Substitutions in a minibinder against the UPF0246 protein Cop2CBH44_13270

The starting design is a 63-residue minibinder that rests its first and third helices and its C-terminal tail against the Bacteroidales UPF0246 protein Cop2CBH44_13270, or possibly one domain of it. All structures and binding effects here are computed, not measured.

Target sequence: MLILLSPTRTMDMSTPVPTDCPPATIPHFLNEAKQIAKGMKELSSEKLAKEMKLNPSLAKNSYIAYQHFGTPKNPSKPAILAYAGNVYKELNAYNFDKTDFEYAQKNVRILSTLYGWIKPLDKIEVYRMMLQMHVPGISKGNLYNFWRPKLTPFCIDDTLKHNGILINLASNEILKALDSISLNKNIRVINLIFKDYRNGKLQSFQIYSKQARGKIARYIIKNKLYNPEDLKHFTEDKYHYNGHLSSENQYIFTR

Starting binder: MIDIRELAEEVIVEHNFDKLTYKKMYKKLKDILIDEYGVPESEFKKNQGIIEEVVEDVDDFKD

A model of the two together, with the target as the first chain:
Amino acid sequence: MLILLSPTRTMDMSTPVPTDCPPATIPHFLNEAKQIAKGMKELSSEKLAKEMKLNPSLAKNSYIAYQHFGTPKNPSKPAILAYAGNVYKELNAYNFDKTDFEYAQKNVRILSTLYGWIKPLDKIEVYRMMLQMHVPGISKGNLYNFWRPKLTPFCIDDTLKHNGILINLASNEILKALDSISLNKNIRVINLIFKDYRNGKLQSFQIYSKQARGKIARYIIKNKLYNPEDLKHFTEDKYHYNGHLSSENQYIFTR
Amino acid sequence: MIDIRELAEEVIVEHNFDKLTYKKMYKKLKDILIDEYGVPESEFKKNQGIIEEVVEDVDDFKD
Repeated sequence: MLILLSPTRTMDMSTPVPTDCPPATIPHFLNEAKQIAKGMKELSSEKLAKEMKLNPSLAKNSYIAYQHFGTPKNPSKPAILAYAGNVYKELNAYNFDKTDFEYAQKNVRILSTLYGWIKPLDKIEVYRMMLQMHVPGISKGNLYNFWRPKLTPFCIDDTLKHNGILINLASNEILKALDSISLNKNIRVINLIFKDYRNGKLQSFQIYSKQARGKIARYIIKNKLYNPEDLKHFTEDKYHYNGHLSSENQYIFTR
Repeated sequence: MIDIRELAEEVIVEHNFDKLTYKKMYKKLKDILIDEYGVPESEFKKNQGIIEEVVEDVDDFKD
């Protein structure tokens, strides 16, 4: 059973890699990442701010990151430890033991906007990217158009090499980099959805969804789960599987 | 003392504005923290980096 996570824009390249972390690996699509980064190096800080809707400080940081990308002194570290947004804060891979890292490397995948389909221990450099961008030297429209035909068959093949089941914990913005029609024809995609009773109705909140995705991913890794039925026992933060609202391929948790 | 990060997250949810753009979300969060929750402007400024991280994390890859 593969577990799909989003990347995050917030990254931490300074916290040391834990001693239990196995040796880092290399992203499969590293050459494509280098092509994209080469195009991004041509953009000024001002152009980055406009294209990615960044304040001047974030745009300057992104500009500097791309100027250093691929240089020997530029820091890199395992993706699961580099991403630092809410999903990864709750996942908390810094306290994994060796068996947790090994399970994650085999069974967890991250759809990176720059690196494509990566494993948790694939080493990455700091970057900022939006899939809606048109990158100089990339001729297939935006990055959705670039990635979707490459990643869709790769995701299907990877999932079939496991048990044909993909547990979707990615945000919708990221999932659009895959052709959902082709996925559903070839593999079983199970979507996990987290909703809160608030103001007399069920609602999803960005903050709570990301926290819950990180926590259930941690639950899967810590318990070495392989059967999607075992996910229905997840109860952290008062969430409970709601069988009435759920279906075969949509697991809805409510609190 | 209230954790400013936790308070900022709770304000975004309670006032239901997690779908705004970064700029609009930051502005609204600042106004509510200062005007409704009584956070002193000096305390807000001290924690501006944390507040920006909260807004960035909420604005990150959305559903």

The binder's first helix lies against target Phe205, Ile207 and Tyr208, while its acidic third helix and tail face target Arg9, Lys89, Arg128 and Arg213. Each candidate is compared with the template, the best design so far. Substitutions are always in the binder, and the partners they touch are always in the target.

The first candidate combines D18P and K19E. Asp18 hydrogen bonds to the backbone of target Gln206, while Lys19 has no steady partner. Once both are made, the predicted interaction is undermined. Neither new residue holds a contact, and proline's inability to replace that hydrogen bond may be the cost.

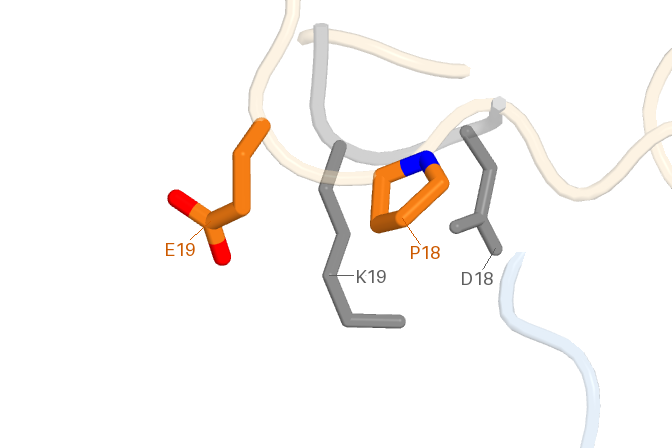
D18P and K19E, with the old binder laid onto the new pose, old side chains gray and new ones orange; target residues, otherwise blue, are too distant to draw. Throughout, dashed lines are the polar contacts of just the one model drawn; a bond that most other predictions lack is treated as absent in the text.

Next come Y22L, E56L, D57Q and K62Y. Tyr22 grazes target Asn55, Glu56 and Asp57 pair with Arg128 and Lys89, and Lys62's backbone bonds to Glu173. When these are modeled, the complex is greatly destabilized. No reliable pose emerges, perhaps because acids facing a basic surface are gone.

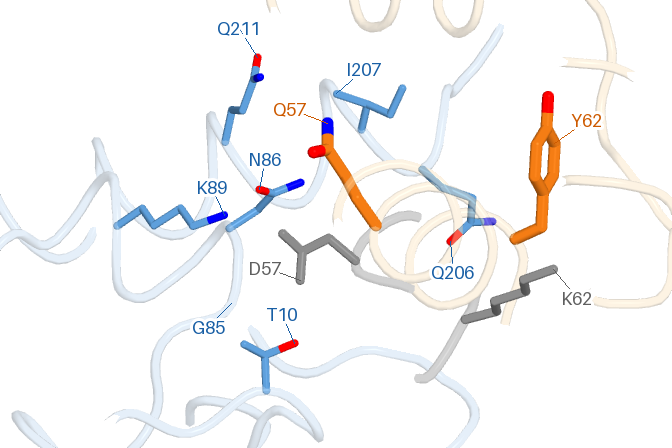
D57Q and K62Y laid onto the earlier pose, near target Thr10, Asn86, Lys89 and Gln206.

K19I, Y22Q, D60E and K62L revisit three of those positions and add Asp60, which forms a salt bridge with target Arg9. If they are made, the binder is expected to bind far worse. Its placement becomes uncertain, so contacts cannot identify the cause.

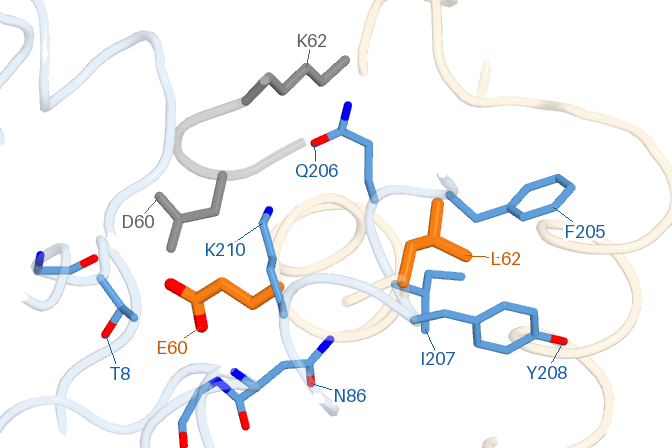
D60E and K62L laid onto the earlier pose, near target Pro7, Thr8, Gln206 and Lys210.

V58L and D63E lengthen two side chains. Val58 sits against target Ile207, and Asp63 bonds to Asn172, Gln206 and Arg213. With both in place, the computed interaction weakens. Leu58 only brushes its neighbors, and Glu63 keeps the Arg213 salt bridge but loses the hydrogen bonds. The extra length may push the tail out of register.

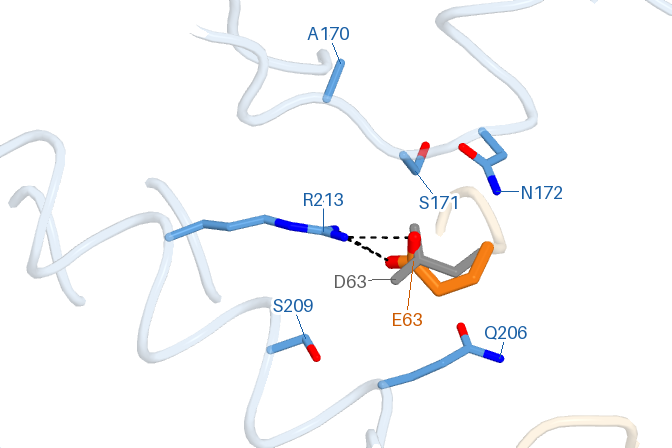
D63E among target Ser171, Asn172, Gln206 and Arg213.

E53D and K62R both preserve charge. Glu53 has no steady contact, and Lys62 lies against target Glu173 and Gln206. When they are modeled, the complex is stabilized, and this becomes the template. Asp53 just reaches Lys89, while Arg62 adds a backbone hydrogen bond to Asn172. A better seated tail is plausible, though neither substitution is tested alone.

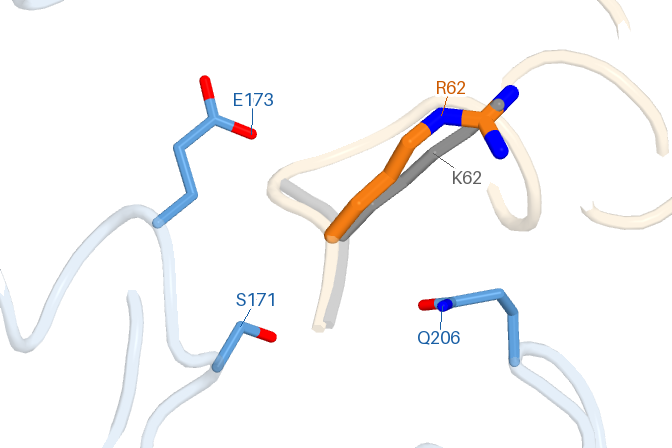
K62R beside target Ser171, Glu173 and Gln206.

V58T and D60S alter the valine on target Ile207 and the aspartate paired with Arg9. If both are made, the binder is predicted to bind better, so both are carried forward. Thr58 still meets Ile207, and Ser60 rests on Arg9 without a salt bridge. Binder Glu9 gains a hydrogen bond to target Asn86, and binder Val13 reaches Ile207, suggesting that a small repositioning outweighs the lost charge pair.

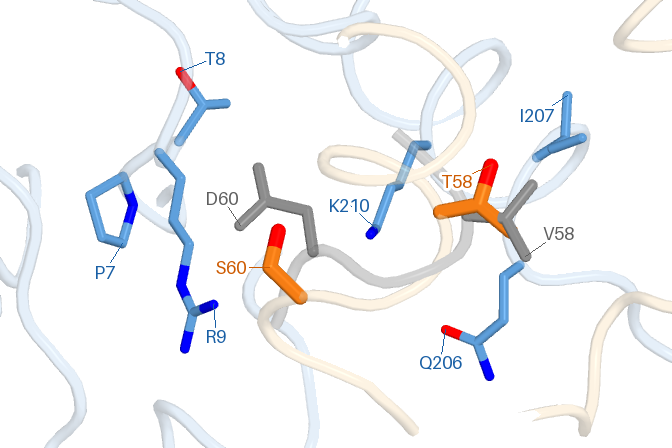
V58T and D60S near target Arg9, Ile207 and Lys210.

E9Q and S60A follow. Glu9 hydrogen bonds to target Asn86 and Gln211, and Ser60 touches Arg9 and Lys210. Once these are made, the predicted interaction is undermined. Both replacements keep the same partners, so local contacts explain little, although binder Phe61 loses a backbone bond to target Glu173.

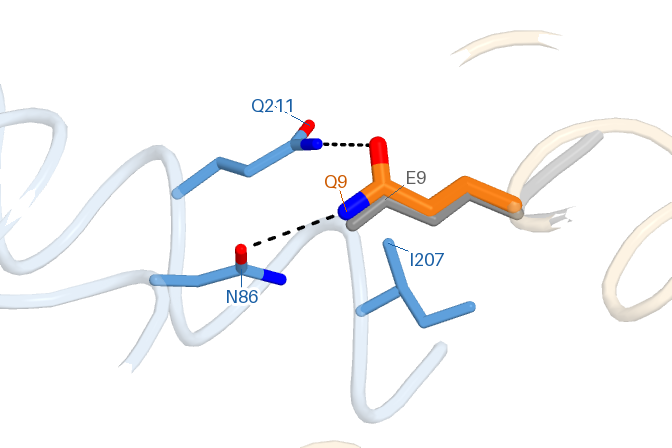
E9Q beside target Asn86, Ile207 and Gln211.

In R5Y with E56D, Arg5 lies against the like-charged target Lys89, and Glu56 touches Arg9 and pairs with Arg128. When the two are modeled, the complex is essentially unaffected, and the template stays. Tyr5 packs against Lys89 and hydrogen bonds to Asn86, while Asp56 pairs with both arginines. Attractive new contacts need not add up to a gain.

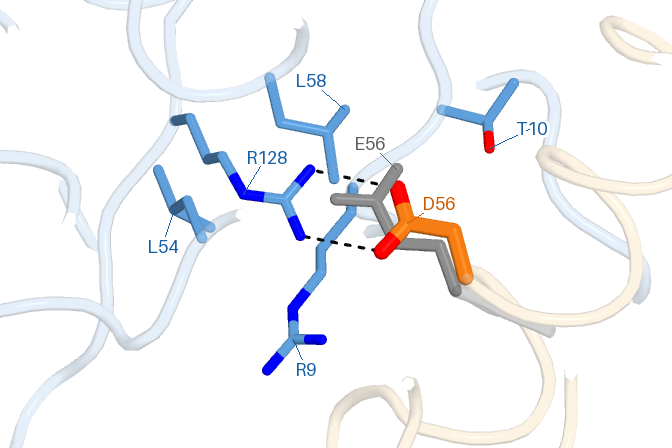
E56D near target Arg9, Thr10 and Arg128.

The next candidate carries V13A, K23E, D53E and S60D. Val13 nestles against target Phe205, Ile207 and Tyr208, Lys23 is free, Asp53 touches Thr10, and Ser60 touches Arg9. If these are made, the binder is expected to bind far worse. Asp60 recovers the Arg9 salt bridge, but Glu53 loses Thr10 and Ala13 loses Phe205 and Ile207. Thinner hydrophobic packing probably contributes, as may undoing two retained substitutions.

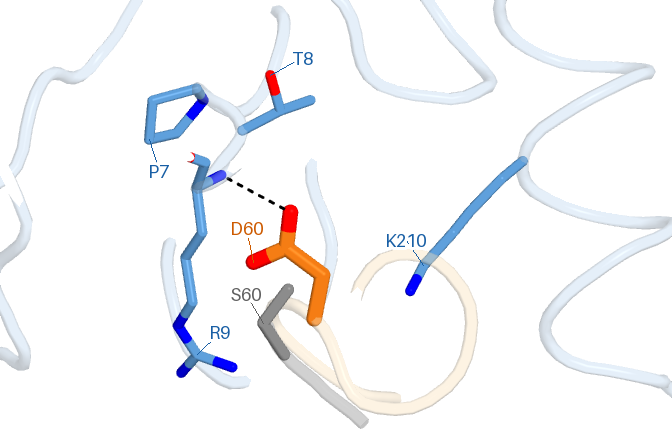
S60D beside target Pro7, Thr8, Arg9 and Lys210.

D31S, at a residue with no steady partner, is paired with E56D, at the glutamate facing target Arg128. Once they are made, the predicted interaction stays about level, and neither is kept. Ser31 remains free and Asp56 again bridges Arg9 and Arg128, so either acid seems acceptable there.

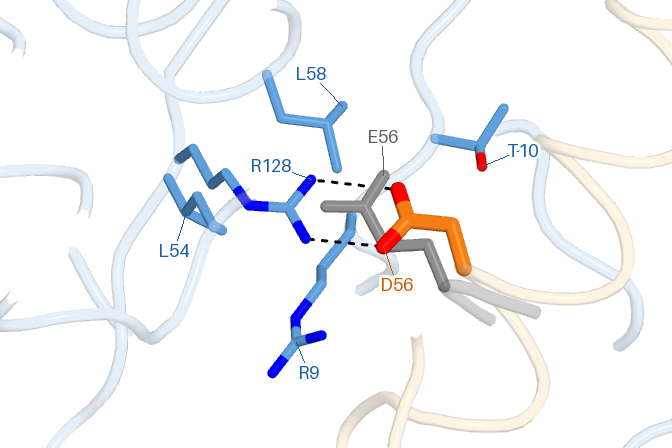
E56D with target Arg9, Leu54, Leu58 and Arg128.

E14N and D63P replace Glu14, which skims target Arg198, and Asp63, which bonds to Asn172, Gln206 and Arg213. When they are modeled, the complex is severely destabilized, leaving no trustworthy pose. Proline removes the side-chain charge and constrains the backbone, which could loosen the tail.

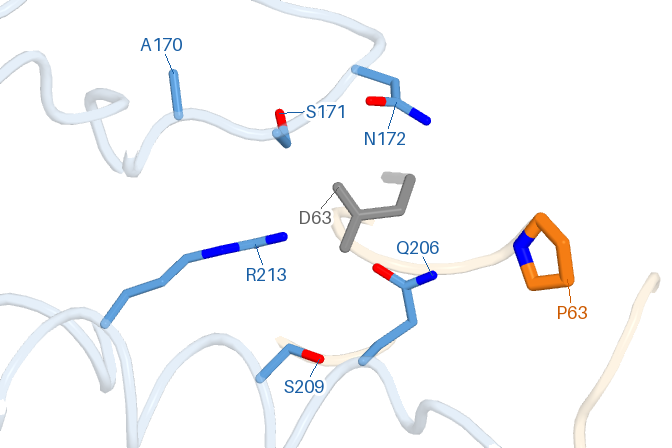
D63P laid onto the earlier pose, near target Asn172, Gln206 and Arg213.

E52S and D63Q change the same terminal aspartate along with Glu52, which has only slight contact with target Asn55. If both are made, predicted binding is far worse. The pose is unresolved, but a neutral glutamine side chain could not replace the salt bridge to Arg213.

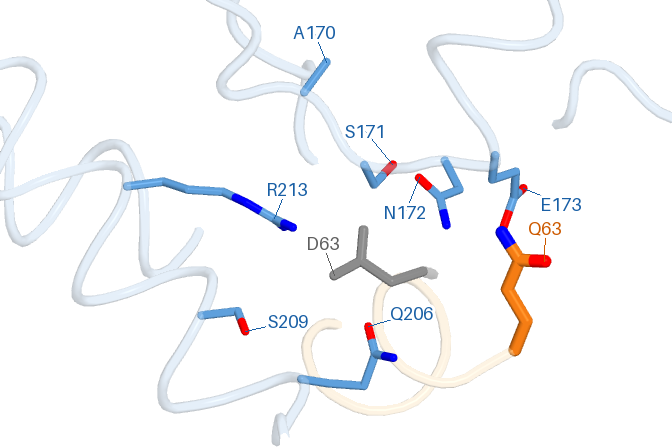
D63Q laid onto the earlier pose, near target Ser171, Asn172 and Arg213.

E9A, Y22H, D53L and F61I span the interface. Glu9 bonds to target Asn86 and Gln211, Tyr22 meets Asn55 and Leu58, Asp53 touches Thr10, and Phe61 fills a pocket lined by Pro7, Thr8, Arg9, Thr113 and Ile174. Once all are made, the computed interaction is badly undermined, with no dependable placement. Losing the pocket's aromatic ring is a likely factor, though it is not isolated.

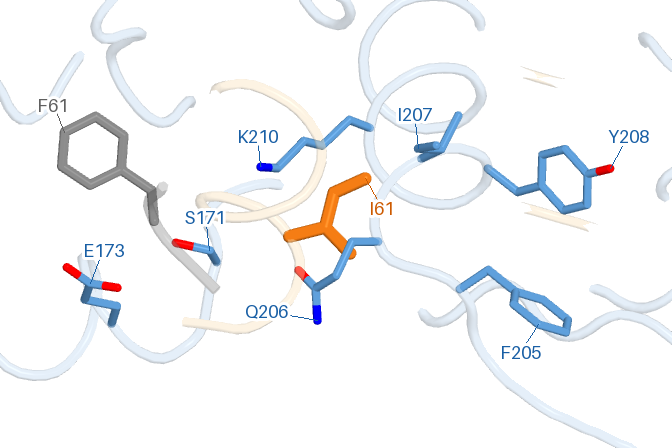
F61I laid onto the earlier pose, near target Ser171, Glu173 and Phe205.

R62W and D63Q alter the tail's tip, where Arg62 bonds through its backbone to target Glu173 and Asp63 pairs with Arg213. When they are modeled, the complex is greatly destabilized. The binder finds no convincing position, again consistent with a need for aspartate at the tip, though tryptophan's bulk may also matter.

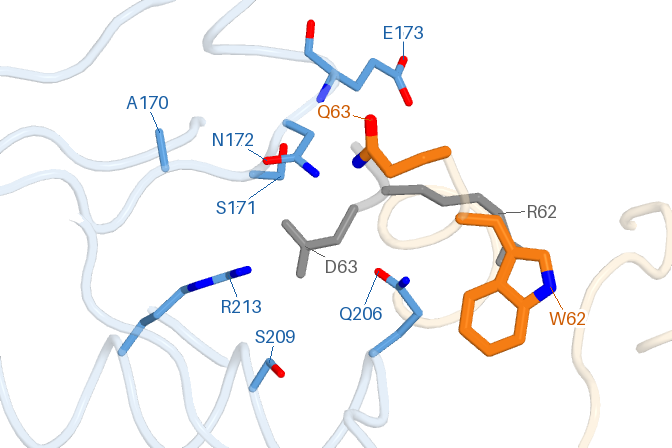
R62W and D63Q laid onto the earlier pose, near target Asn172, Glu173 and Arg213.

R5Y, E9N, Y22F and D31S come together next. Arg5 abuts target Lys89, Glu9 bonds to Asn86 and Gln211, Tyr22 meets Asn55 and Leu58, and Asp31 is free. If these are made, the binder is predicted to bind better, and this becomes the template. Tyr5 and Asn9 both hydrogen bond to Asn86, Tyr5 packs against Lys89, and Phe22 keeps target Leu58. Neutral polar groups may suit this patch, but R5Y and D31S each appeared earlier without a gain, so the credit stays with the combination.

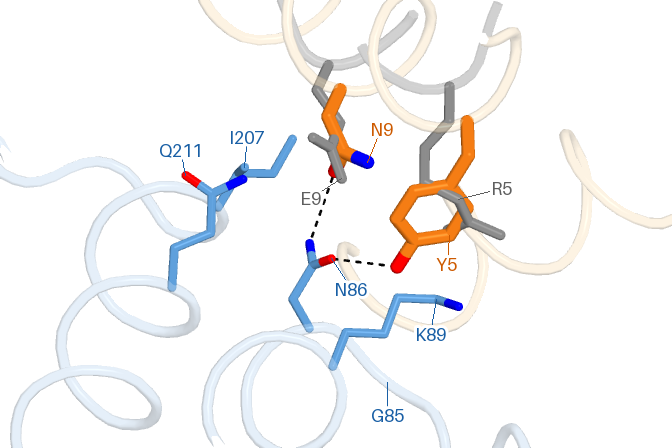
R5Y and E9N beside target Asn86, Lys89, Ile207 and Gln211.

Y5Q and E56D replace the tyrosine lying across target Asn86 and Lys89 and the glutamate paired with Arg128. Once both are made, the predicted interaction is weakened. Gln5 hydrogen bonds to Lys89 but loses the ring's packing, and both it and binder Asn9 let go of Asn86. Since E56D seemed harmless before, Y5Q is the likelier cause.

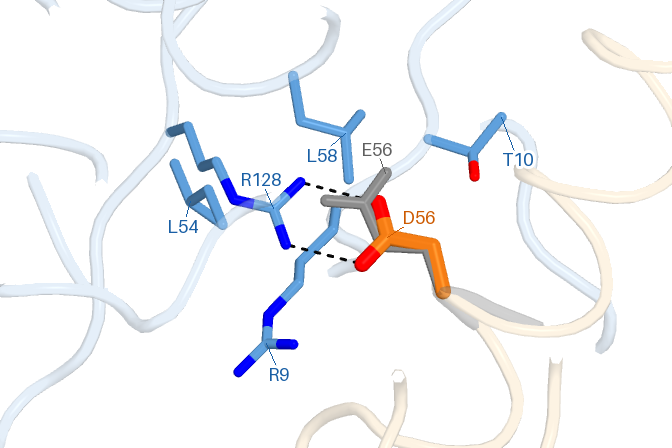
E56D facing target Arg9, Thr10 and Arg128.

E14L, E52Y, R62Y and D63E affect Glu14 near target Arg198, Glu52 bonded to Asn55, and the tail residues held against Asn172, Glu173 and Arg213. When they are modeled, the complex is severely destabilized. No pose is credible, and although blame cannot be assigned, the longer acid may again fit poorly at the tip.

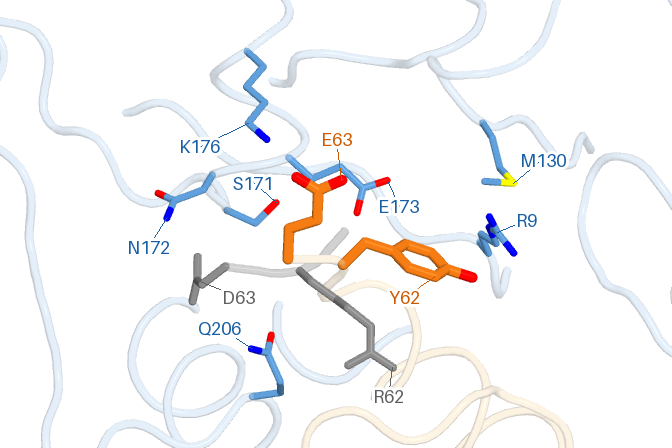
R62Y and D63E laid onto the earlier pose, near target Asn172, Glu173 and Gln206.

E52V and E56R replace Glu52, bonded to target Asn55, and Glu56, which lies against Arg9 and Arg128. If both are made, the binder is expected to bind far worse. It has no reliable placement, plausibly because the new arginine is repelled by the target's arginines.

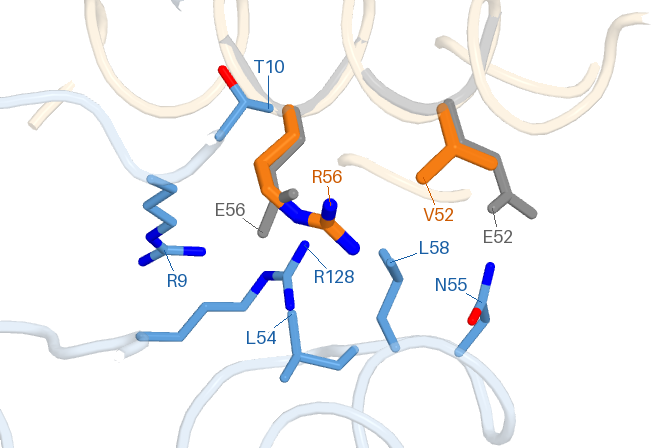
E52V and E56R laid onto the earlier pose, near target Arg9, Asn55 and Arg128.

The best design carries R5Y, E9N, Y22F, D31S, E53D, V58T, D60S and K62R. It is predicted to bind far better than the start, with a confidently modeled interface.

Final binder: MIDIYELANEVIVEHNFDKLTFKKMYKKLKSILIDEYGVPESEFKKNQGIIEDVVEDTDSFRD

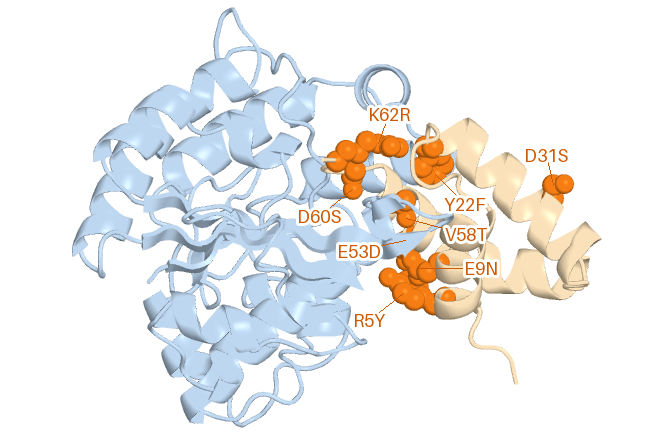
The final complex, with the target pale blue, the binder pale orange and side chains that differ from the start as orange spheres.

For this target, the predictions favor a tail with Phe61 in the pocket by target Pro7 and Ile174, Arg62 bonding through its backbone to Asn172 and Glu173, and Asp63 reaching Arg213. Binder position 56 suits an acid facing target Arg9 and Arg128, while positions 58 and 60 do well with small polar residues. The binder's first helix favors Tyr5 and Asn9 around target Asn86, and hydrophobic Ile12 and Val13 against Ile207. Binder Asp18 and Phe22 add a hydrogen bond to target Gln206 and packing against target Leu58.

Though drawn from combined substitutions, the predictions argue against replacing binder Asp63, putting a neutral or basic residue at 56, shrinking Val13 or Phe61, and assuming that another salt bridge means tighter binding.